Side chains at the interface between a minibinder and an S24-like peptidase

The starting design was an 84-residue minibinder that lay against its target, a bacterial peptidase S24-like protein, using a helix, a sheet and the adjoining loops. All structures and binding effects described here are model predictions, and experiments might show something different.

Target sequence: MSETRINVETFKQNLNATGQDFKHNMSSEGSCSENEPYAMQVIDDSMEPEFAKGCVIVIDPTGIVRDGAYVFAIDDKDEYIFRQLRIVEGKYILVALNDDYEAIEISGMKRIEGVITQRSAGSYRPPNGKRRSYHKWYDK

Starting binder sequence: LTEEERFERRAERAAIDLLELMFDSEEEPRIRILSIVVDGNVARVFARVRQDGYIYHVFLVITEAKPGAPLLIRFRMRAEPAPQ

Structure prediction before any mutation:
Amino acid sequence: MSETRINVETFKQNLNATGQDFKHNMSSEGSCSENEPYAMQVIDDSMEPEFAKGCVIVIDPTGIVRDGAYVFAIDDKDEYIFRQLRIVEGKYILVALNDDYEAIEISGMKRIEGVITQRSAGSYRPPNGKRRSYHKWYDK
Amino acid sequence: LTEEERFERRAERAAIDLLELMFDSEEEPRIRILSIVVDGNVARVFARVRQDGYIYHVFLVITEAKPGAPLLIRFRMRAEPAPQ
């Protein structure tokens, strides 16, 4: 199973290009900020069952990082990864909710890029049209 | 499907999913994708969301660094009162 990992340099280049697009397309009313929430589509099963493959997550770069938070982080290979943070005896451990994935130690809080605050239902479409019953918000 | 068509469809679904999430409130949002323009690995999406007496104009920039990679979604919006 491929993991949801993004090369850090590629990610930063995409963020910069996006900022220019907003200035061009949203001129006087659409200014961009590095601290604004953004979203990502999950592509693997590493965070199942809580985050189904294909769901959209919202990332808050200003979110408060604490033990147990779901985070967007830079792993030990300098790639972006989506995991749960465990802080154990001063060590920062990125764990997948799917126990088929190995834990990854990171050097500290500076590797945390943002906290997940929302989750979509992914591709689930109930017959009654109430997909929003599967939306979830997480405390910062 | 061509690679461009695959990416466009993926981006549209992700945009709708995000908008449904962001506008999850007592009143169900009325979401309309006005256009999607694809240029390489970037999709520029213009959407309109009507909810709670307002119209929200949403611009989304969605990037797929390579085929199958996670989508990165940046977005901005502007609201105005809806016509009676």

The binder's fourth strand paired with a target strand, with backbone hydrogen bonds from L71 and I73 to target Q41 and A39. Its third strand rested against the target's helical residues from N14 to M26. Along its first helix, D17 and E20 formed salt bridges with target R131, while L18 and L21 lay on target strands. Every change below was made in the binder, and each trial was compared with the current lead, the best design up to that point.

Trial 1 combined V61D and L72F, and the variant was predicted to associate with the target more readily than the starting design. On the fourth strand, leucine 72 had touched target F11, L15 and Y38. Phenylalanine gave up L15 but added I6, M40 and the target's own F72, plausibly filling this hydrophobic patch better. On the third strand, aspartate 61 kept valine's contact with target T18 but lost F22, and the binder shifted. Both changes were carried forward, their separate effects unknown.

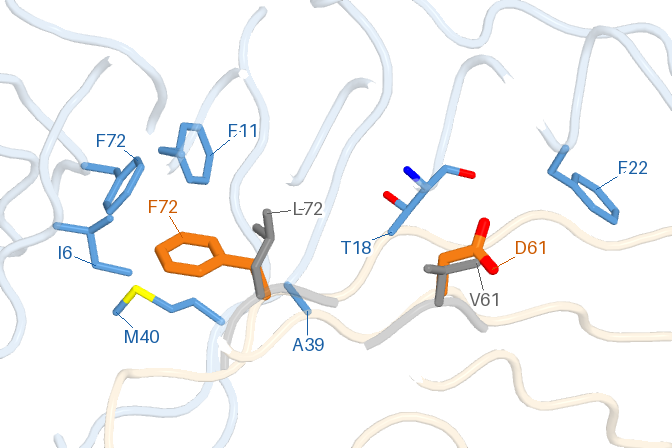
L72F and V61D near target F11, T18, F22 and M40, with old side chains in gray, new ones in orange and target residues in blue. Here and below, any dashes link polar atoms that lie close in one sampled model; the text follows the consensus of the predictions, so the two can differ.

Trial 2 made D24G and A69G, both in loops, and the computed verdict was greatly reduced binding. Binder D24 had rested against target R132, H135 and W137 and hydrogen-bonded to H135, whereas A69 had only grazed target I43. The variant could not be placed reliably. Glycine removes a side chain and loosens the backbone, and either effect could have contributed.

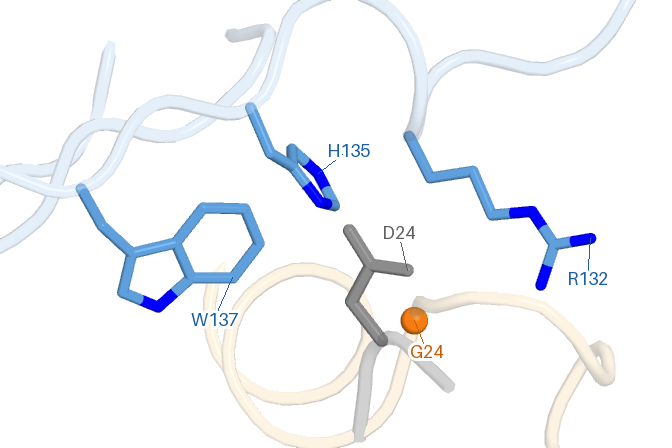
D24G, laid onto the earlier design's pose, beside target R132, H135 and W137.

In trial 3, A14W with F59V was predicted to be very harmful to binding. Binder A14, on the first helix, had lightly touched target Q41 and V56, and F59, on the third strand, had leaned on target F22. No dependable arrangement emerged for the variant. Tryptophan may have crowded the helix, and valine may have been too short to replace the ring.

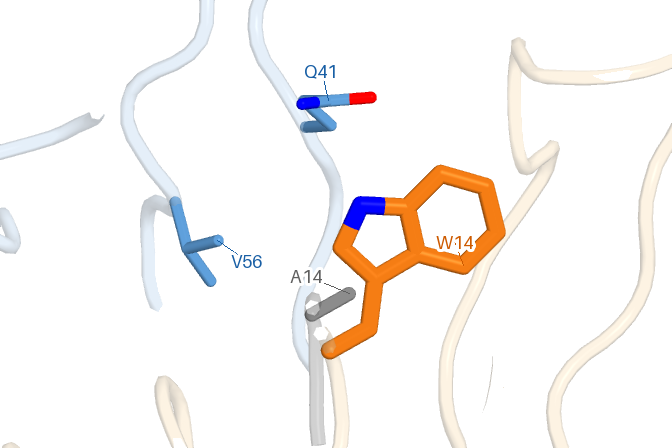
A14W with target Q41 and V56.

Trial 4 introduced L21Q and F72I, and of the two designs the current lead was by far the better predicted binder. Binder L21 had lain against target Q118, R119, S120, H135 and W137, and F72 had occupied the patch around target Y38 and M40. The variant's position was uncertain, but a polar amide at one site and a smaller, branched side chain at the other could each have spoiled nonpolar packing.

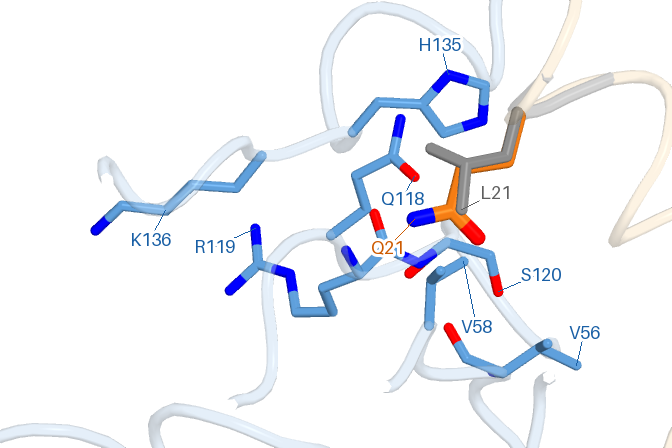
L21Q, laid onto the earlier design's pose, near target Q118, R119, S120 and H135.

Trial 5 tested F75W alone, and modelled binding was stronger than the current lead's. This fourth-strand residue had touched target P37 and Y38, and tryptophan kept both while reaching A39. Binder R74 also gained contact with target Y38, and E26 made a backbone hydrogen bond to target R132. The larger ring probably covered more surface beside the paired strands. The lead now carried V61D, L72F and F75W.

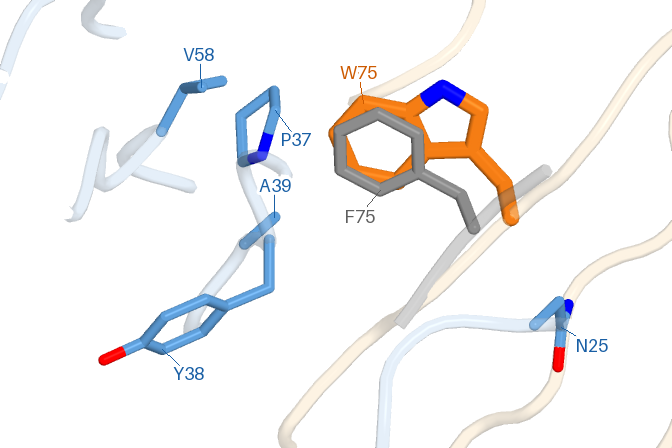
F75W with target P37, Y38 and A39.

In trial 6, the computed effect of A65Q was neutral. The loop alanine had brushed target I6 and N14, and glutamine found no lasting partner. As the binder shifted, Y56 met target K12, while binder F72 lost target F11 and E26 lost its bond to target R132. Gains and losses may have balanced, and the change was not kept.

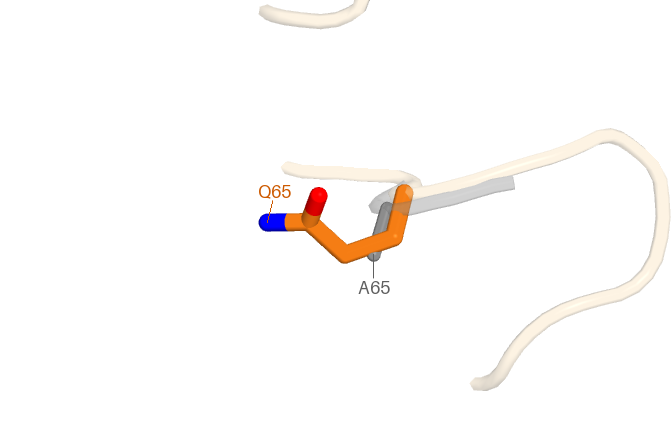
A65Q, with the old binder laid onto the new pose and no target residue close enough to draw.

Trial 7 paired R10E with L71H, giving a variant expected to associate less readily than the current lead. On the first helix, arginine 10 had hydrogen-bonded to target Q41, but glutamate held no steady contact. Histidine 71 preserved the backbone pairing with Q41 and replaced leucine's packing with a hydrogen bond. The binder shifted, and the altered surroundings of Q41 may explain the loss.

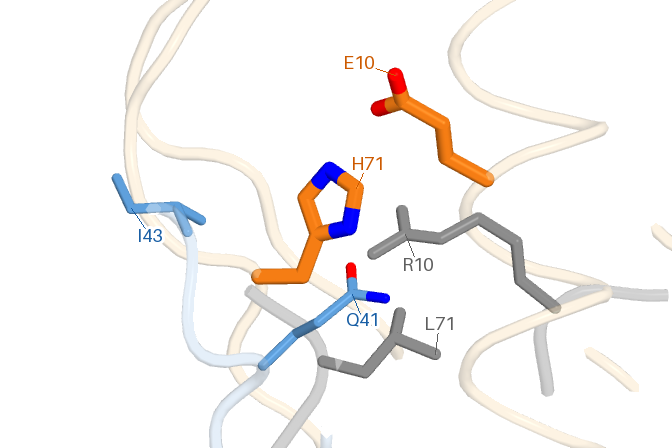
L71H and R10E with target Q41 and I43.

For trial 8, D24E with F72M, the predicted verdict was reduced binding. Glutamate 24 kept the hydrogen bond to target H135 and the contact with R132, but no longer lay against H135 or W137. Methionine 72 retained target Y38, M40 and F72 but lost F11. These more flexible side chains may have fitted less snugly, and new contacts with target V8 and K12 in the shifted complex apparently did not compensate.

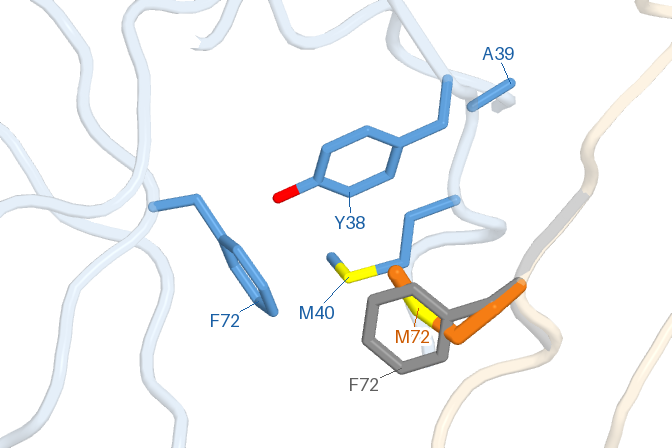
F72M near target Y38, M40 and F72, with the old binder laid onto the new pose.

In trial 9, E28D with R76Q was inconsequential for predicted binding. The loop acid at 28 switched its salt bridge from target R132 to K130, and position 76 on the fourth strand moved from target N25 to M26 as the binder shifted. Each seemed to trade one contact for a comparable one, and neither change was kept.

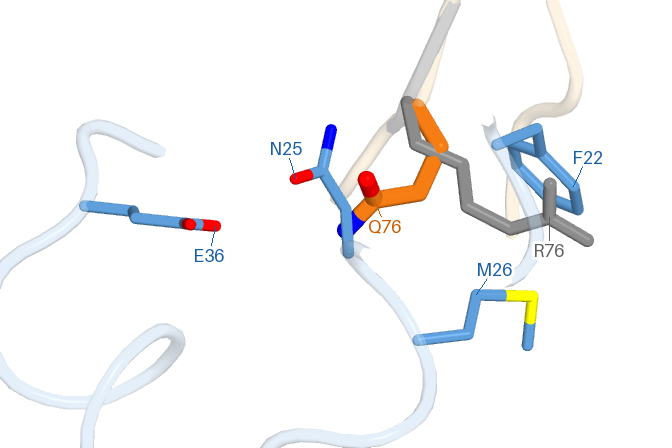
R76Q near target F22, N25, M26 and E36, with the old binder laid onto the new pose.

Trial 10 made R10T, and neither the variant nor the current lead was clearly the better predicted binder. Threonine only skimmed target Q41, where arginine had made a hydrogen bond. In the shifted complex, binder Y56 and M77 took over from F72 against target F11. The hydrogen bond therefore looked dispensable, so its loss alone was unlikely to explain trial 7. The lead kept R10.

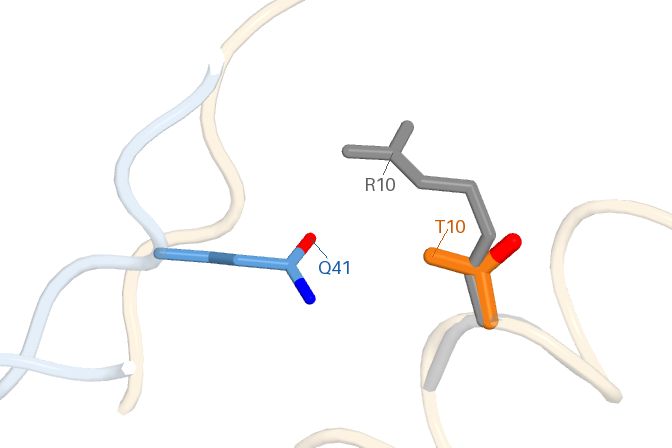
R10T beside target Q41, with the old binder laid onto the new pose.

Trial 11 set L21I and R78N against the current lead, and computed binding was weaker. Isoleucine 21 gained target V58 but lost W137. Nearby, binder D24 lost its hold on target H135, although it formed a salt bridge with R132. Branching close to the backbone may have disturbed this corner. Position 78, on the fourth strand, had no steady target contact in either form, but an indirect effect remained possible.

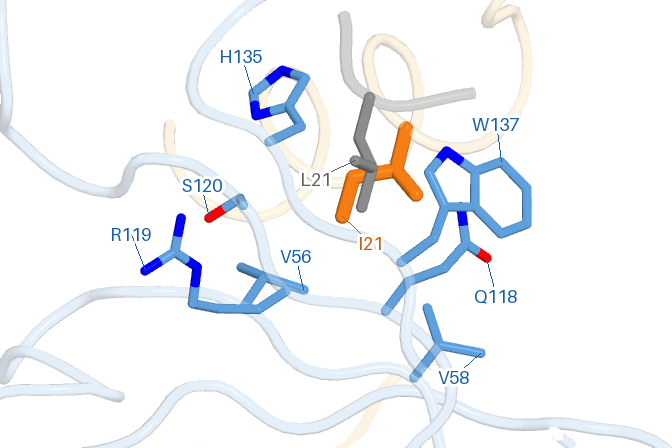
L21I among target V58, Q118, R119, S120, H135 and W137.

In trial 12, the predicted effect of A65E was strongly unfavorable. Alanine had made only glancing contact with target I6 and N14, and the variant had no trustworthy placement. Since the similarly sized glutamine had been tolerated, negative charge was the likelier problem, though the contacts did not show why.

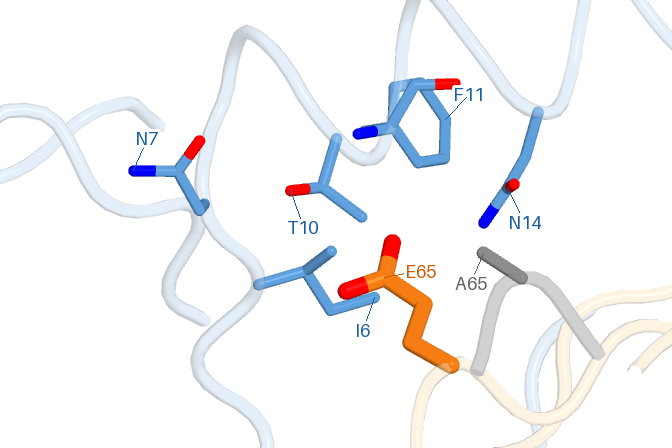
A65E with target I6, N7, T10, F11 and N14.

Trial 13 combined D61V and E64R, and this variant was expected to associate more readily than the current lead. Aspartate 61 had no stable partner in the lead, whereas the restored valine sat against target T18 and F22. Loop position 64 went from no steady contact to a light touch on target N14. Binder R44 and F59 also regained target D21, and F46 regained target N25. A nonpolar residue at 61 plausibly helped seat the sheet on this helical surface, although the changes were not tested separately. Both were carried forward.

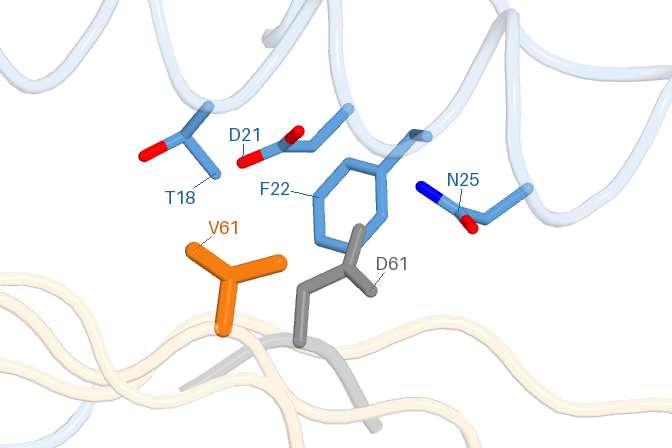
D61V with target T18, D21, F22 and N25.

For trial 14, E26R with R44E, the modelled verdict was essentially unchanged binding. On the second strand, glutamate 44 lost arginine's packing and salt bridge with target D21. In the loop, position 26 went from grazing target R132 to making a backbone hydrogen bond with it. Either the salt bridge mattered little or the changes offset each other, and the lead stood.

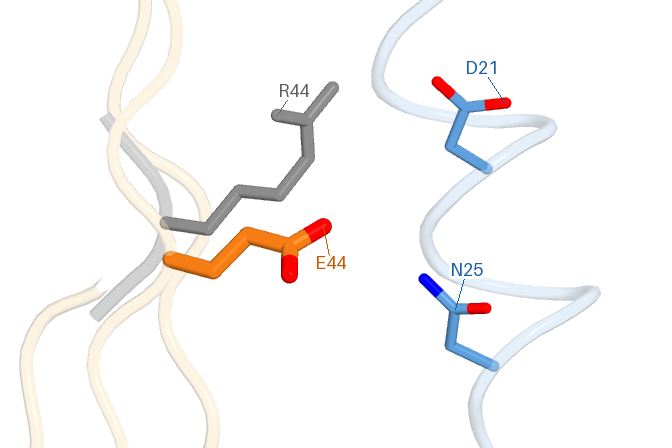
R44E with target D21 and N25.

In trial 15, A14H with R44Y was predicted to be very harmful. Histidine 14 added a hydrogen bond to alanine's contact with target Q41, while tyrosine 44 left target D21 and scarcely reached L15. The binder shifted, with F59 losing target D21 and F22 and F46 losing target N25. Because the R44 salt bridge had just been lost without net cost, bulk at 14 was a reasonable suspect, though tyrosine could also have interfered.

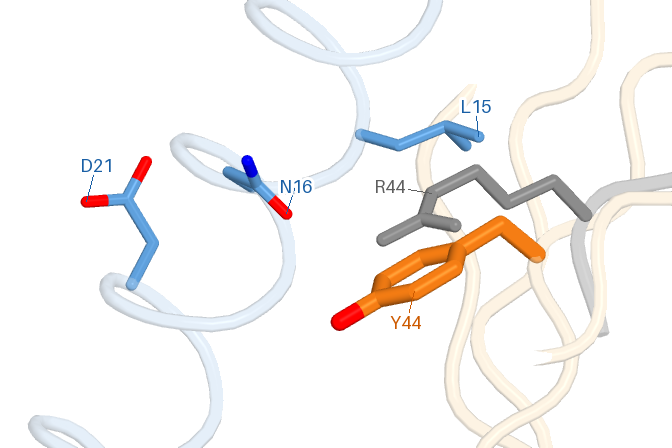
R44Y with target L15, N16 and D21.

Trial 16 made F59Y and L71M, and neither design stood out as the better predicted binder. Tyrosine 59 kept the ring's contacts with target D21, F22, N25 and M26 and added hydrogen bonds to D21 and N25. Methionine 71 met target Q41 as leucine had. The new bonds may merely have replaced bonds to water, or been offset as binder A14 and F46 lost their packing. Neither change was kept.

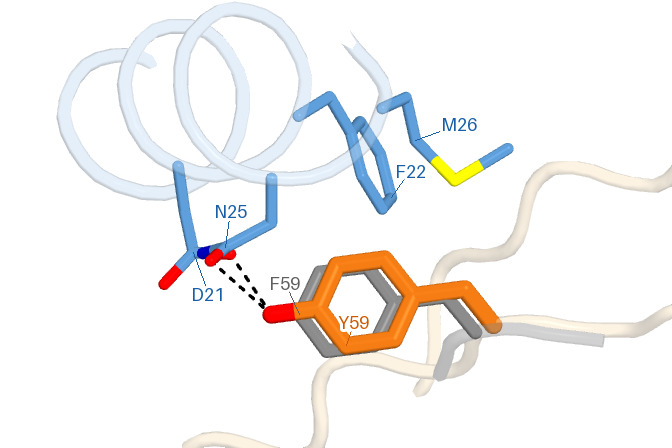
F59Y with target D21, F22, N25 and M26.

The best design overall came from trial 13 and was predicted to bind far better than the start, with a confidently modelled interface. It carried E64R, L72F and F75W, with position 61 back at valine.

Final binder sequence: LTEEERFERRAERAAIDLLELMFDSEEEPRIRILSIVVDGNVARVFARVRQDGYIYHVFLVITRAKPGAPLFIRWRMRAEPAPQ

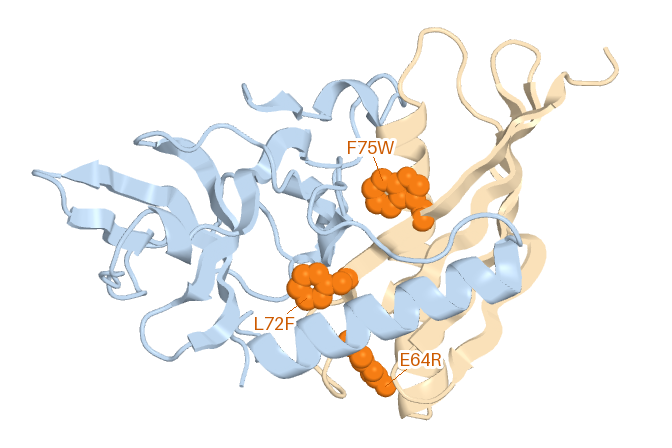
The final complex, with the target in pale blue, the binder in pale orange and side chains that differ from the start as orange spheres.

The predictions favored a binder that paired its backbone at 71 and 73 with target Q41 and A39 and placed large aromatic side chains alongside. Tryptophan at 75, against target Y38, had the clearest support because it was tested alone. Paired changes pointed to phenylalanine at 72 for the target's hydrophobic patch, and to valine at 61 and an aromatic ring at 59 near target F22. They also favored leucine at 21 and aspartate at 24 near target H135. Binder D17 and E20 complemented target R131, though neither was varied.

The polar contacts of binder positions 10, 28, 44 and 76 appeared more negotiable, and extra hydrogen bonds did not ensure stronger predicted binding. The clearest thing to avoid was glutamate at 65. With less certainty about each individual change, the predictions also argued against bulk at 14, glycines at 24 and 69, and giving up the leucine at 21 or the ring at 72.